# Designing a minibinder for Hfq

The target was the RNA-binding protein Hfq from Alkaliphilus metalliredigens.

Target sequence: MKNNINLQDVFLNQVRKENIQITIYLVNGFQLKGFVKGFDNYTIVLDSDGKQQLIYKHAISTILPITPINFMQSSKKQGE

Starting binder sequence: SLRDLIYQLAGFFKDPKVQDIFYDFADRAEKALENGETDKVYRLYREMEKKFEGYPHAKAYTPFARQVVDYSVANN

This is the structural model for those sequences.
């Protein structure tokens, strides 16, 4: 039944659960660095040094994790 | 499903030039995968990766695209 992979959900959940720092590049050229504390279809809550910001995805150009995440479920379960 | 997953990655970006690069790869790689041409799939992936040299945000996602390709090849 559930064979669909939603890469956006996988990506955001993974960086949140593993507490991986991300850089958010805004369309105006600024960048924000911090940790994902929550998200929905329209927003991301970023924590930078204990200060939380609500960031609208419409204002985001892209999101880069500081380290690559391992997010694909392969045909093997023990690690890819 | 390779095509579907790469289309999802393209949806992470607003730049239509980046989206078109992903779409072209997805369509051509899916066809190559259906024909069992695995080495062509990886060649198409490397061509896409080079096109992202001028797009640092998209280039940072190529490891994710590589994982999608590896997953799709393994499950073909």
């Amino acid at each position: 039944m559930k064979n669909n992979i939603n890469l956006q959900d996988v990506f955001l959940n993974q960086v949140r659960k593993e507490n991986i720092q991300i850089t958010i590049y805004l369309v105006n050229g600024f960048q924000l660095k911090g940790f994902v504390k929550g998200f929905d279809n329209y927003t991301i809550v970023l924590d930078s040094d204990g200060k939380q910001q609500l960031i609208y995805k419409h204002a985001i150009s892209t999101i880069l994790p500081i380290t690559p995440i391992n997010f694909m479920q392969s045909s093997k379960k023990q690690g890819e | 499903s390779l095509r579907d997953l790469i289309y999802q990655l393209a949806g992470f970006f607003k730049d239509p030039k980046v989206q078109d690069i992903f779409y072209d790869f997805a369509d051509r790689a899916e066809k190559a995968l259906e024909n069992g041409e695995t080495d062509k799939v990886y060649r198409l992936y490397r061509e896409m990766e080079k096109k992202f040299e001028g797009y640092p945000h998209a280039k940072a996602y190529t490891p994710f695209a590589r994982q999608v390709v590896d997953y799709s090849v393994a499950n073909n």

All structures and binding outcomes here were computed by a model, and none was measured in an experiment.

## Helix 4 and the target's loop around Ile69

The first candidate, p.Lys31Glu + p.Tyr55Leu + p.Phe64Tyr, was predicted to boost binding greatly and became the working design. Of these binder positions, only 64, in helix 4, made steady contact. Tyrosine kept phenylalanine's packing against the target's Phe11, Ile69 and Phe71 but lost Pro65, while binder Phe12 gained contact with target Phe11. An aromatic ring plausibly suited this hydrophobic patch, though no single swap could be credited.

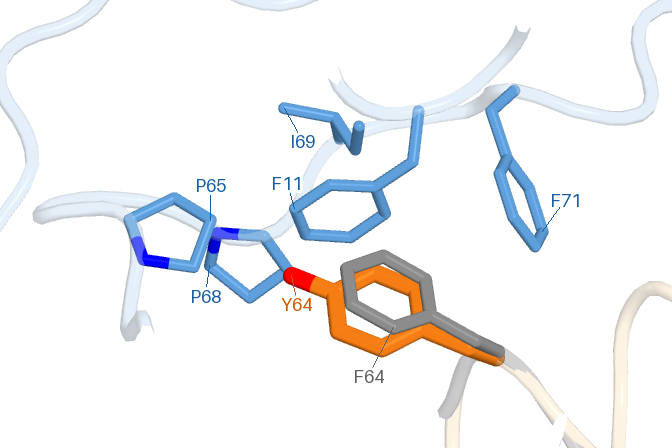
The p.Phe64Tyr swap near target Phe11, Ile69 and Phe71, with the old side chain gray, the new one orange and target residues blue. Each close-up shows one of several predicted models, with close polar atoms joined by dashes; the description keeps to bonds found in a majority of the models.

## Helix 1 and the surface around target Leu7

With p.Ser1Asn + p.Leu5Val + p.Phe12Leu, predicted affinity was far lower, and the model could not place the binder reliably. Binder Leu5 had rested on the target's Ile5 and Leu7, and binder Phe12 on its Leu7, Gln8 and Phe11. Shrinking both side chains may have left this surface poorly covered.

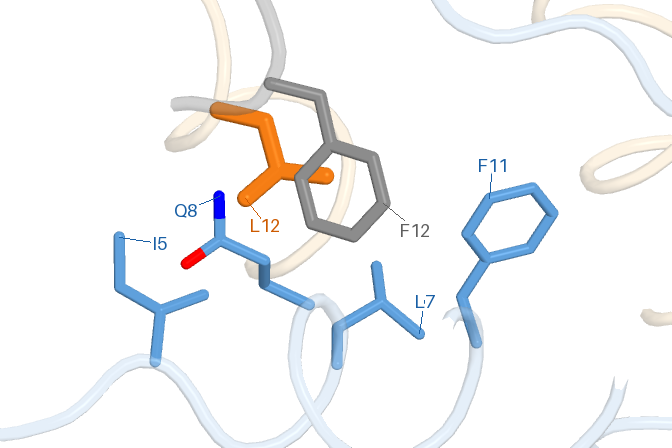
The p.Phe12Leu swap beside target Ile5, Leu7, Gln8 and Phe11.

The combination p.Ser1Gly + p.Gln8Tyr + p.Tyr71Asn was computed to be strongly unfavorable, with no dependable binding arrangement. The binder's Gln8 had hydrogen-bonded to the backbone of target Ile5 and Leu7, and its Tyr71 had lain against target Ile5 and Met72. Losing either the amide or the ring could have mattered.

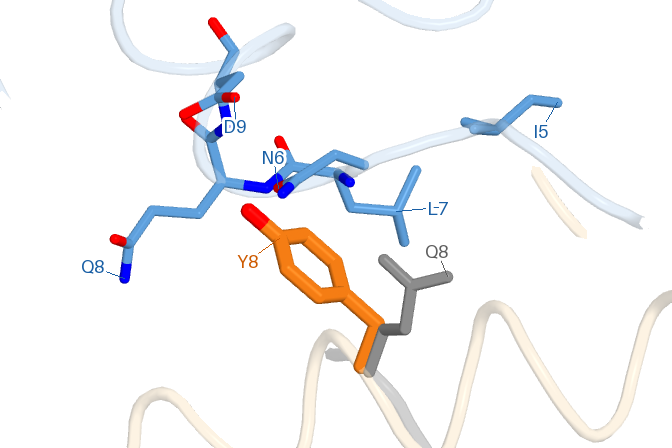
The p.Gln8Tyr swap overlaid on the working design's pose, near target Ile5 through Asp9.

Next, p.Ser1Gln + p.Leu5His + p.Tyr61Ile was far inferior by the score, and its docking was uncertain. Histidine put a polar ring where binder Leu5 had met hydrophobic side chains. In helix 4, binder Tyr61 had contacted target Phe11 and Leu64 and hydrogen-bonded to the backbone of Ile63, and isoleucine had no hydroxyl to offer. The effects could not be separated.

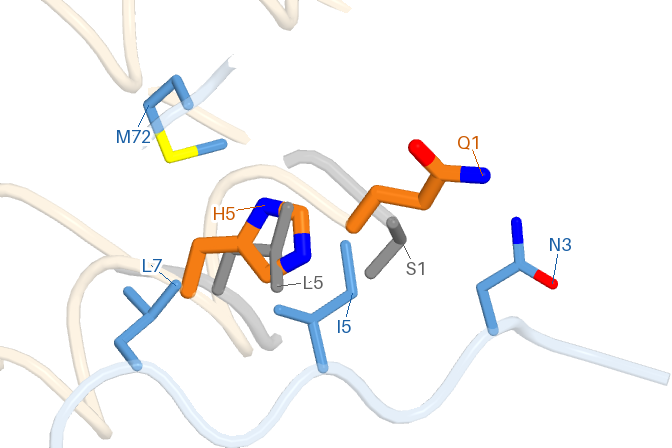
The p.Leu5His and p.Ser1Gln swaps with target Asn3, Ile5, Leu7 and Met72.

On its own, p.Phe12Leu was predicted to diminish binding sharply. Leucine still reached the target's Gln8 but lost Leu7 and Phe11, and new helix 4 contacts with target Thr62 and Pro65 did not compensate. Hydrophobicity alone was apparently insufficient: the broad phenyl ring had spanned a surface that leucine could not.

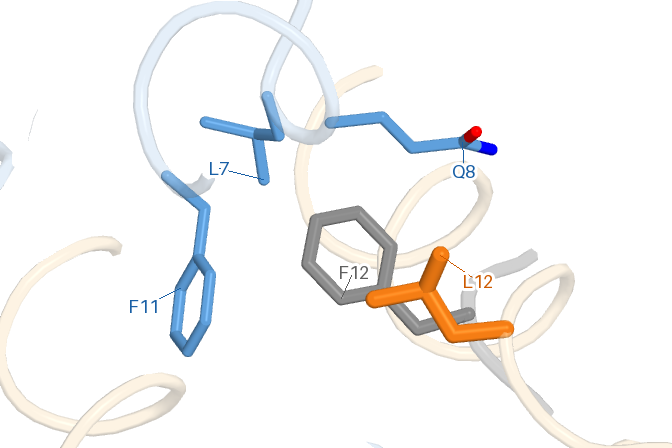
The p.Phe12Leu swap next to target Leu7, Gln8 and Phe11.

Predicted affinity was higher for p.Ser1Arg + p.Ser72Ala + p.Asn76Gln, which became the working design. Binder Arg1 only grazed target Asn3, and positions 72 and 76 had no lasting contact before or after. Elsewhere, binder Tyr64 gained a hydrogen bond to the backbone of target Ile69. Alanine may have steadied helix 4, but the contacts did not reveal which swap helped.

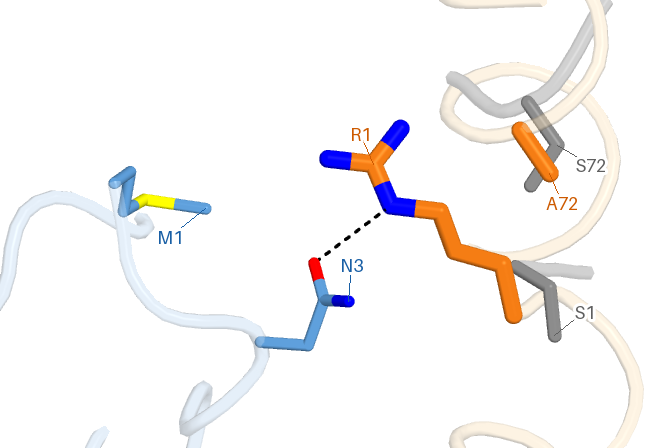
The p.Ser1Arg and p.Ser72Ala swaps, with target Met1 and Asn3.

The single swap p.Gln8Leu was computed to be highly unfavorable and left the binder without a reliable placement. Leucine could in principle pack against target Leu7, as glutamine had, but its side chain could not hydrogen-bond to the backbone of Ile5 and Leu7. Those bonds probably helped hold helix 1 in register.

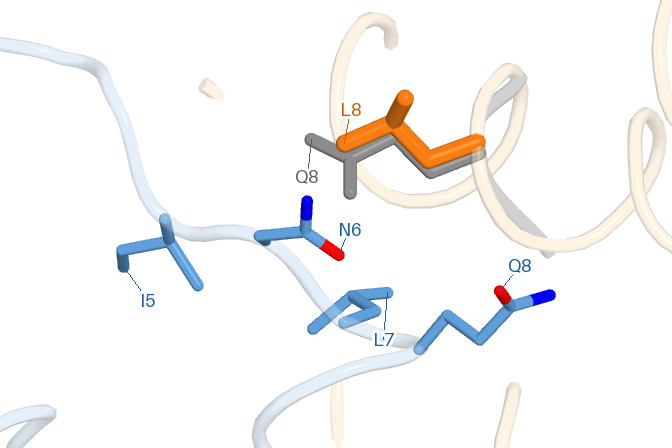
The p.Gln8Leu swap superimposed on the working design's pose, beside target Ile5, Asn6, Leu7 and Gln8.

One position along, p.Leu9Lys gave much lower predicted affinity and no convincing complex. Binder Leu9 had packed against target Leu7. Lysine likely brought a charge into hydrophobic surroundings, where giving up its water would be costly.

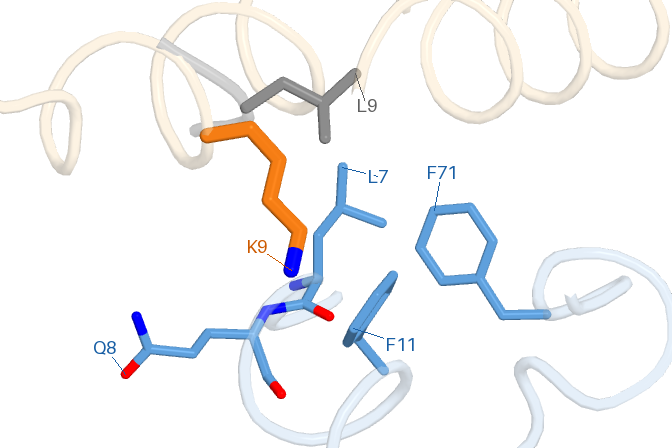
The p.Leu9Lys swap overlaid on the working design's pose, among target Leu7, Gln8, Phe11 and Phe71.

## Along helix 4

The swap p.Val68Leu was superior by the score and joined the working design. Valine had touched target Met72, whereas the longer leucine reached target Leu7. Binder Leu9 switched from target Leu7 to Phe71, and binder Tyr64 picked up target Pro68, although the binder's Tyr61 and Gln67 lost their packing on target Phe11 and Asn70, respectively. The extra carbon seemed to allow a better fit between the hydrophobic faces.

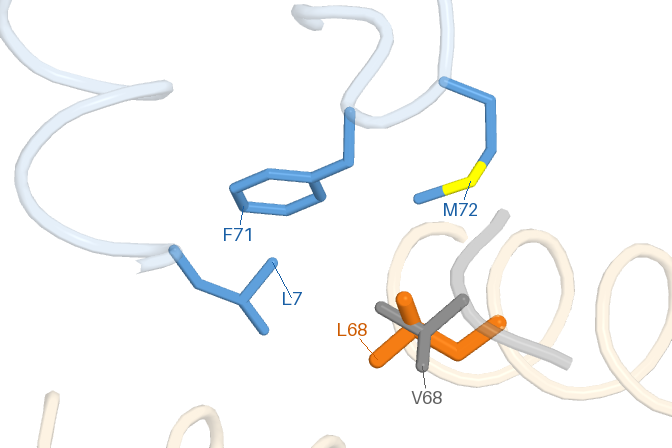
The p.Val68Leu swap with target Leu7, Phe71 and Met72.

For p.Ala60Pro, the model predicted greatly diminished binding. Proline packed against target Leu64, which alanine had only brushed, but binder His57 lost that same leucine and binder Leu9 lost target Phe71. Proline has a constrained backbone and no amide hydrogen, so it may have distorted helix 4 and displaced other contacts.

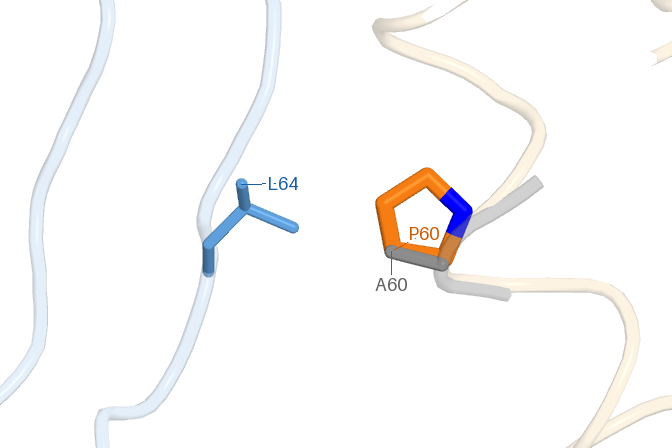
The p.Ala60Pro swap beside target Leu64.

## Backbone contacts and the loop before helix 4

Back in helix 1, p.Gln8Met was far inferior by the score, and the binder's position was unresolved. Methionine resembles glutamine in length and flexibility but lacks its amide. Together with the leucine and tyrosine results, this suggested that hydrogen bonding to the backbone of target Ile5 and Leu7 mattered more than filling the space.

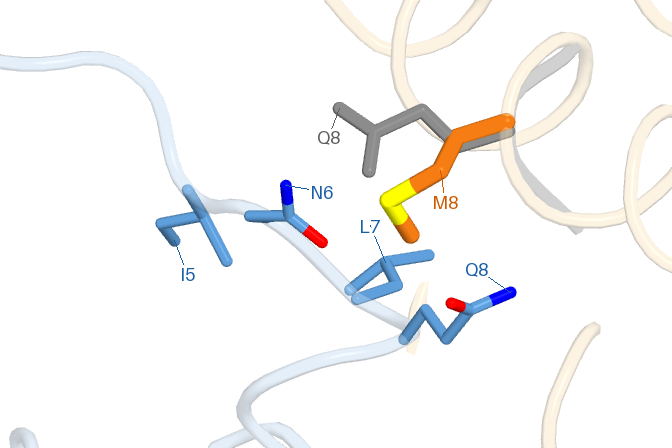
The p.Gln8Met swap placed on the working design's pose, near target Ile5, Asn6, Leu7 and Gln8.

The candidate p.Tyr64Gln + p.Gln67Leu + p.Tyr71Phe was computed to be very unfavorable and yielded no trustworthy pose. Binder Tyr64 had packed on target Pro68, Ile69 and Phe71 and bonded to the Ile69 backbone. Binder Gln67 had hydrogen-bonded to the backbone of target Ile69 and Phe71, while binder Tyr71 had rested on target Met72. Removing a ring and an amide together probably weakened the grip on this loop, though each swap's share was unknown.

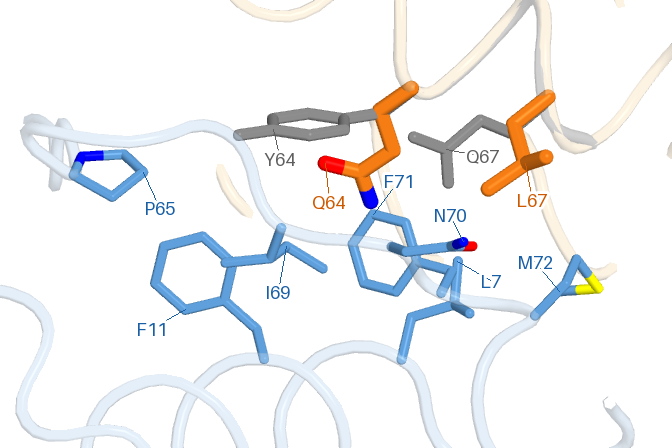
The p.Tyr64Gln and p.Gln67Leu swaps, with target residues including Ile69, Asn70, Phe71 and Met72.

With p.Leu55His, predicted affinity was essentially unchanged, and the working design kept leucine. Neither residue made steady contact with Hfq from this binder loop, which likely explained the tolerance.

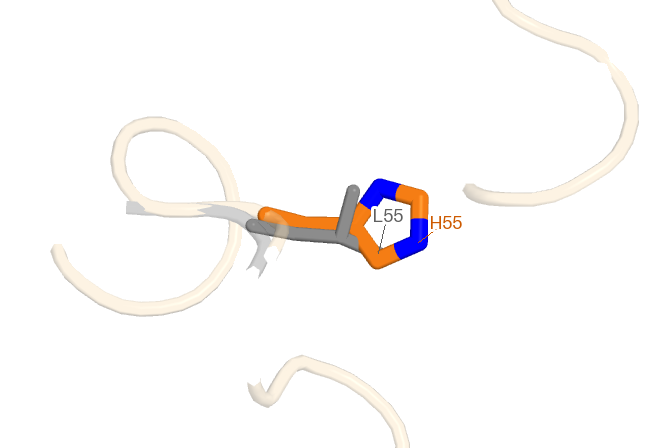
The p.Leu55His swap, with no target residue near enough to draw.

## Aromatic positions on both helices

The swap p.Phe12Met was predicted to diminish binding substantially. Methionine kept the target's Gln8 and Phe11 but, like leucine, lost Leu7. The binder gained contacts from Leu5 to target Ile5 and from Phe13 to target Thr62, plus a backbone hydrogen bond between its Lys14 and target Ser61. These did not make up the difference, again suggesting that the ring's shape mattered.

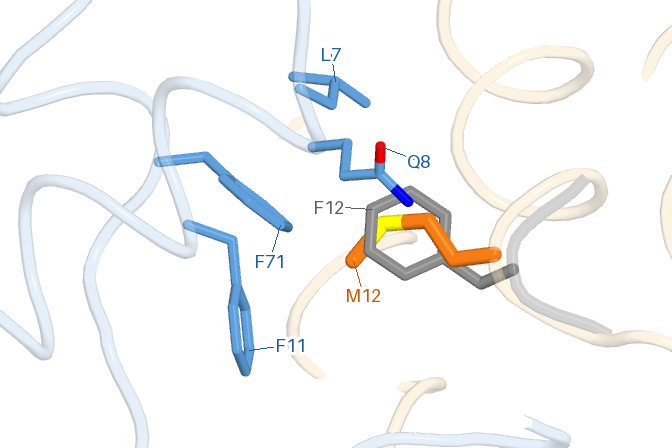
The p.Phe12Met swap among target Leu7, Gln8, Phe11 and Phe71.

Predicted affinity was much lower with p.Leu5Phe + p.Tyr61Trp + p.Tyr71Arg, for which no credible docking emerged. The binder's Leu5 had contacted target Leu7, its Tyr61 target Ile63 and Leu64, and its Tyr71 target Met72. Larger side chains at 5 and 61 may have crowded the interface, or arginine may have been a poor partner for methionine.

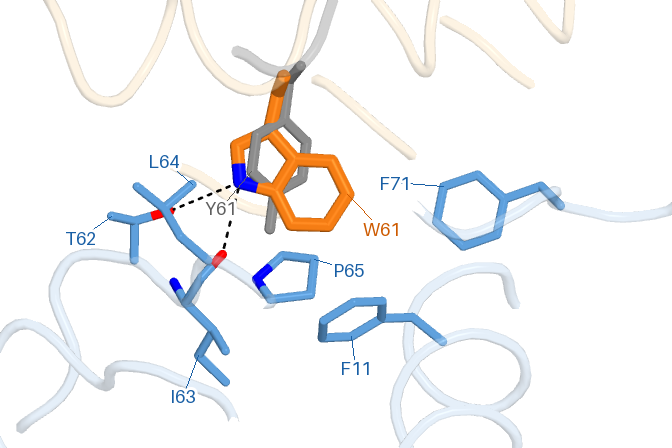
The p.Tyr61Trp swap near target Phe11, Thr62, Ile63, Leu64 and Pro65.

The set p.Phe12Leu + p.Lys14Arg + p.Tyr64His was far inferior by the score, with the binding geometry left in doubt. Binder Lys14 had hydrogen-bonded to the backbone of target Lys57 and Ile60 and packed against His58. Arginine changed that charged tip, and histidine offered target Ile69 and Phe71 a smaller, more polar ring. Since p.Phe12Leu had already been strongly unfavorable alone, the other swaps could not be judged.

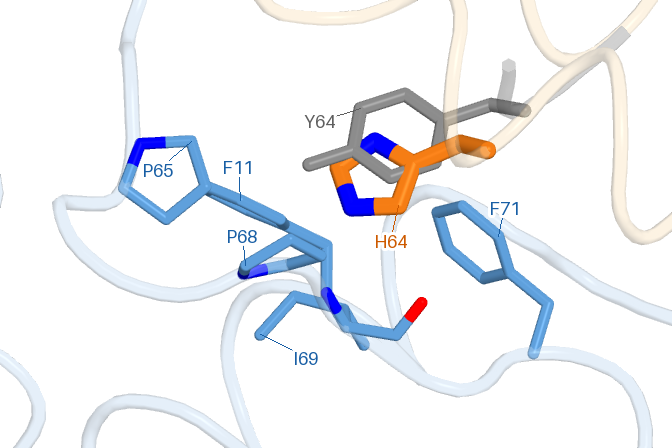
The p.Tyr64His swap with target Phe11, Pro65, Pro68, Ile69 and Phe71.

## What Hfq wants from a binder

The best design carried p.Ser1Arg + p.Lys31Glu + p.Tyr55Leu + p.Phe64Tyr + p.Val68Leu + p.Ser72Ala + p.Asn76Gln. Its predicted affinity was far higher than the starting design's, and its interface was modelled with confidence.

Final sequence: RLRDLIYQLAGFFKDPKVQDIFYDFADRAEEALENGETDKVYRLYREMEKKFEGLPHAKAYTPYARQLVDYAVANQ

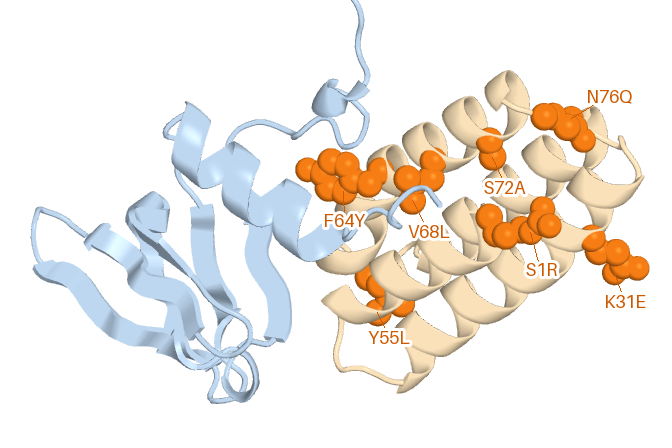
The final complex, with Hfq pale blue, the binder pale orange and side chains that differ from the start as orange spheres.

The predictions favored hydrophobic cover for the target's Leu7, Phe11 and Phe71. On the binder, that meant phenylalanine at 12 and leucine at 9 and 68, with Leu5 also resting on target Leu7. They also favored polar groups that could bond to the target's backbone, most clearly the amide of binder Gln8.

The best model held further target backbone through the binder's Lys14, Tyr61, Tyr64 and Gln67, while binder His57 packed on target Tyr25, Thr62 and Leu64, and binder Tyr71 on target Met72. Support for these side chains was less direct: His57 was never swapped, and the others changed only in combinations.

The predictions argued against replacing the binder's Gln8 with a nonpolar residue, trading its Phe12 ring for leucine or methionine, putting lysine at 9, or placing proline at 60. Binder position 55, away from the interface, accepted leucine and histidine about equally.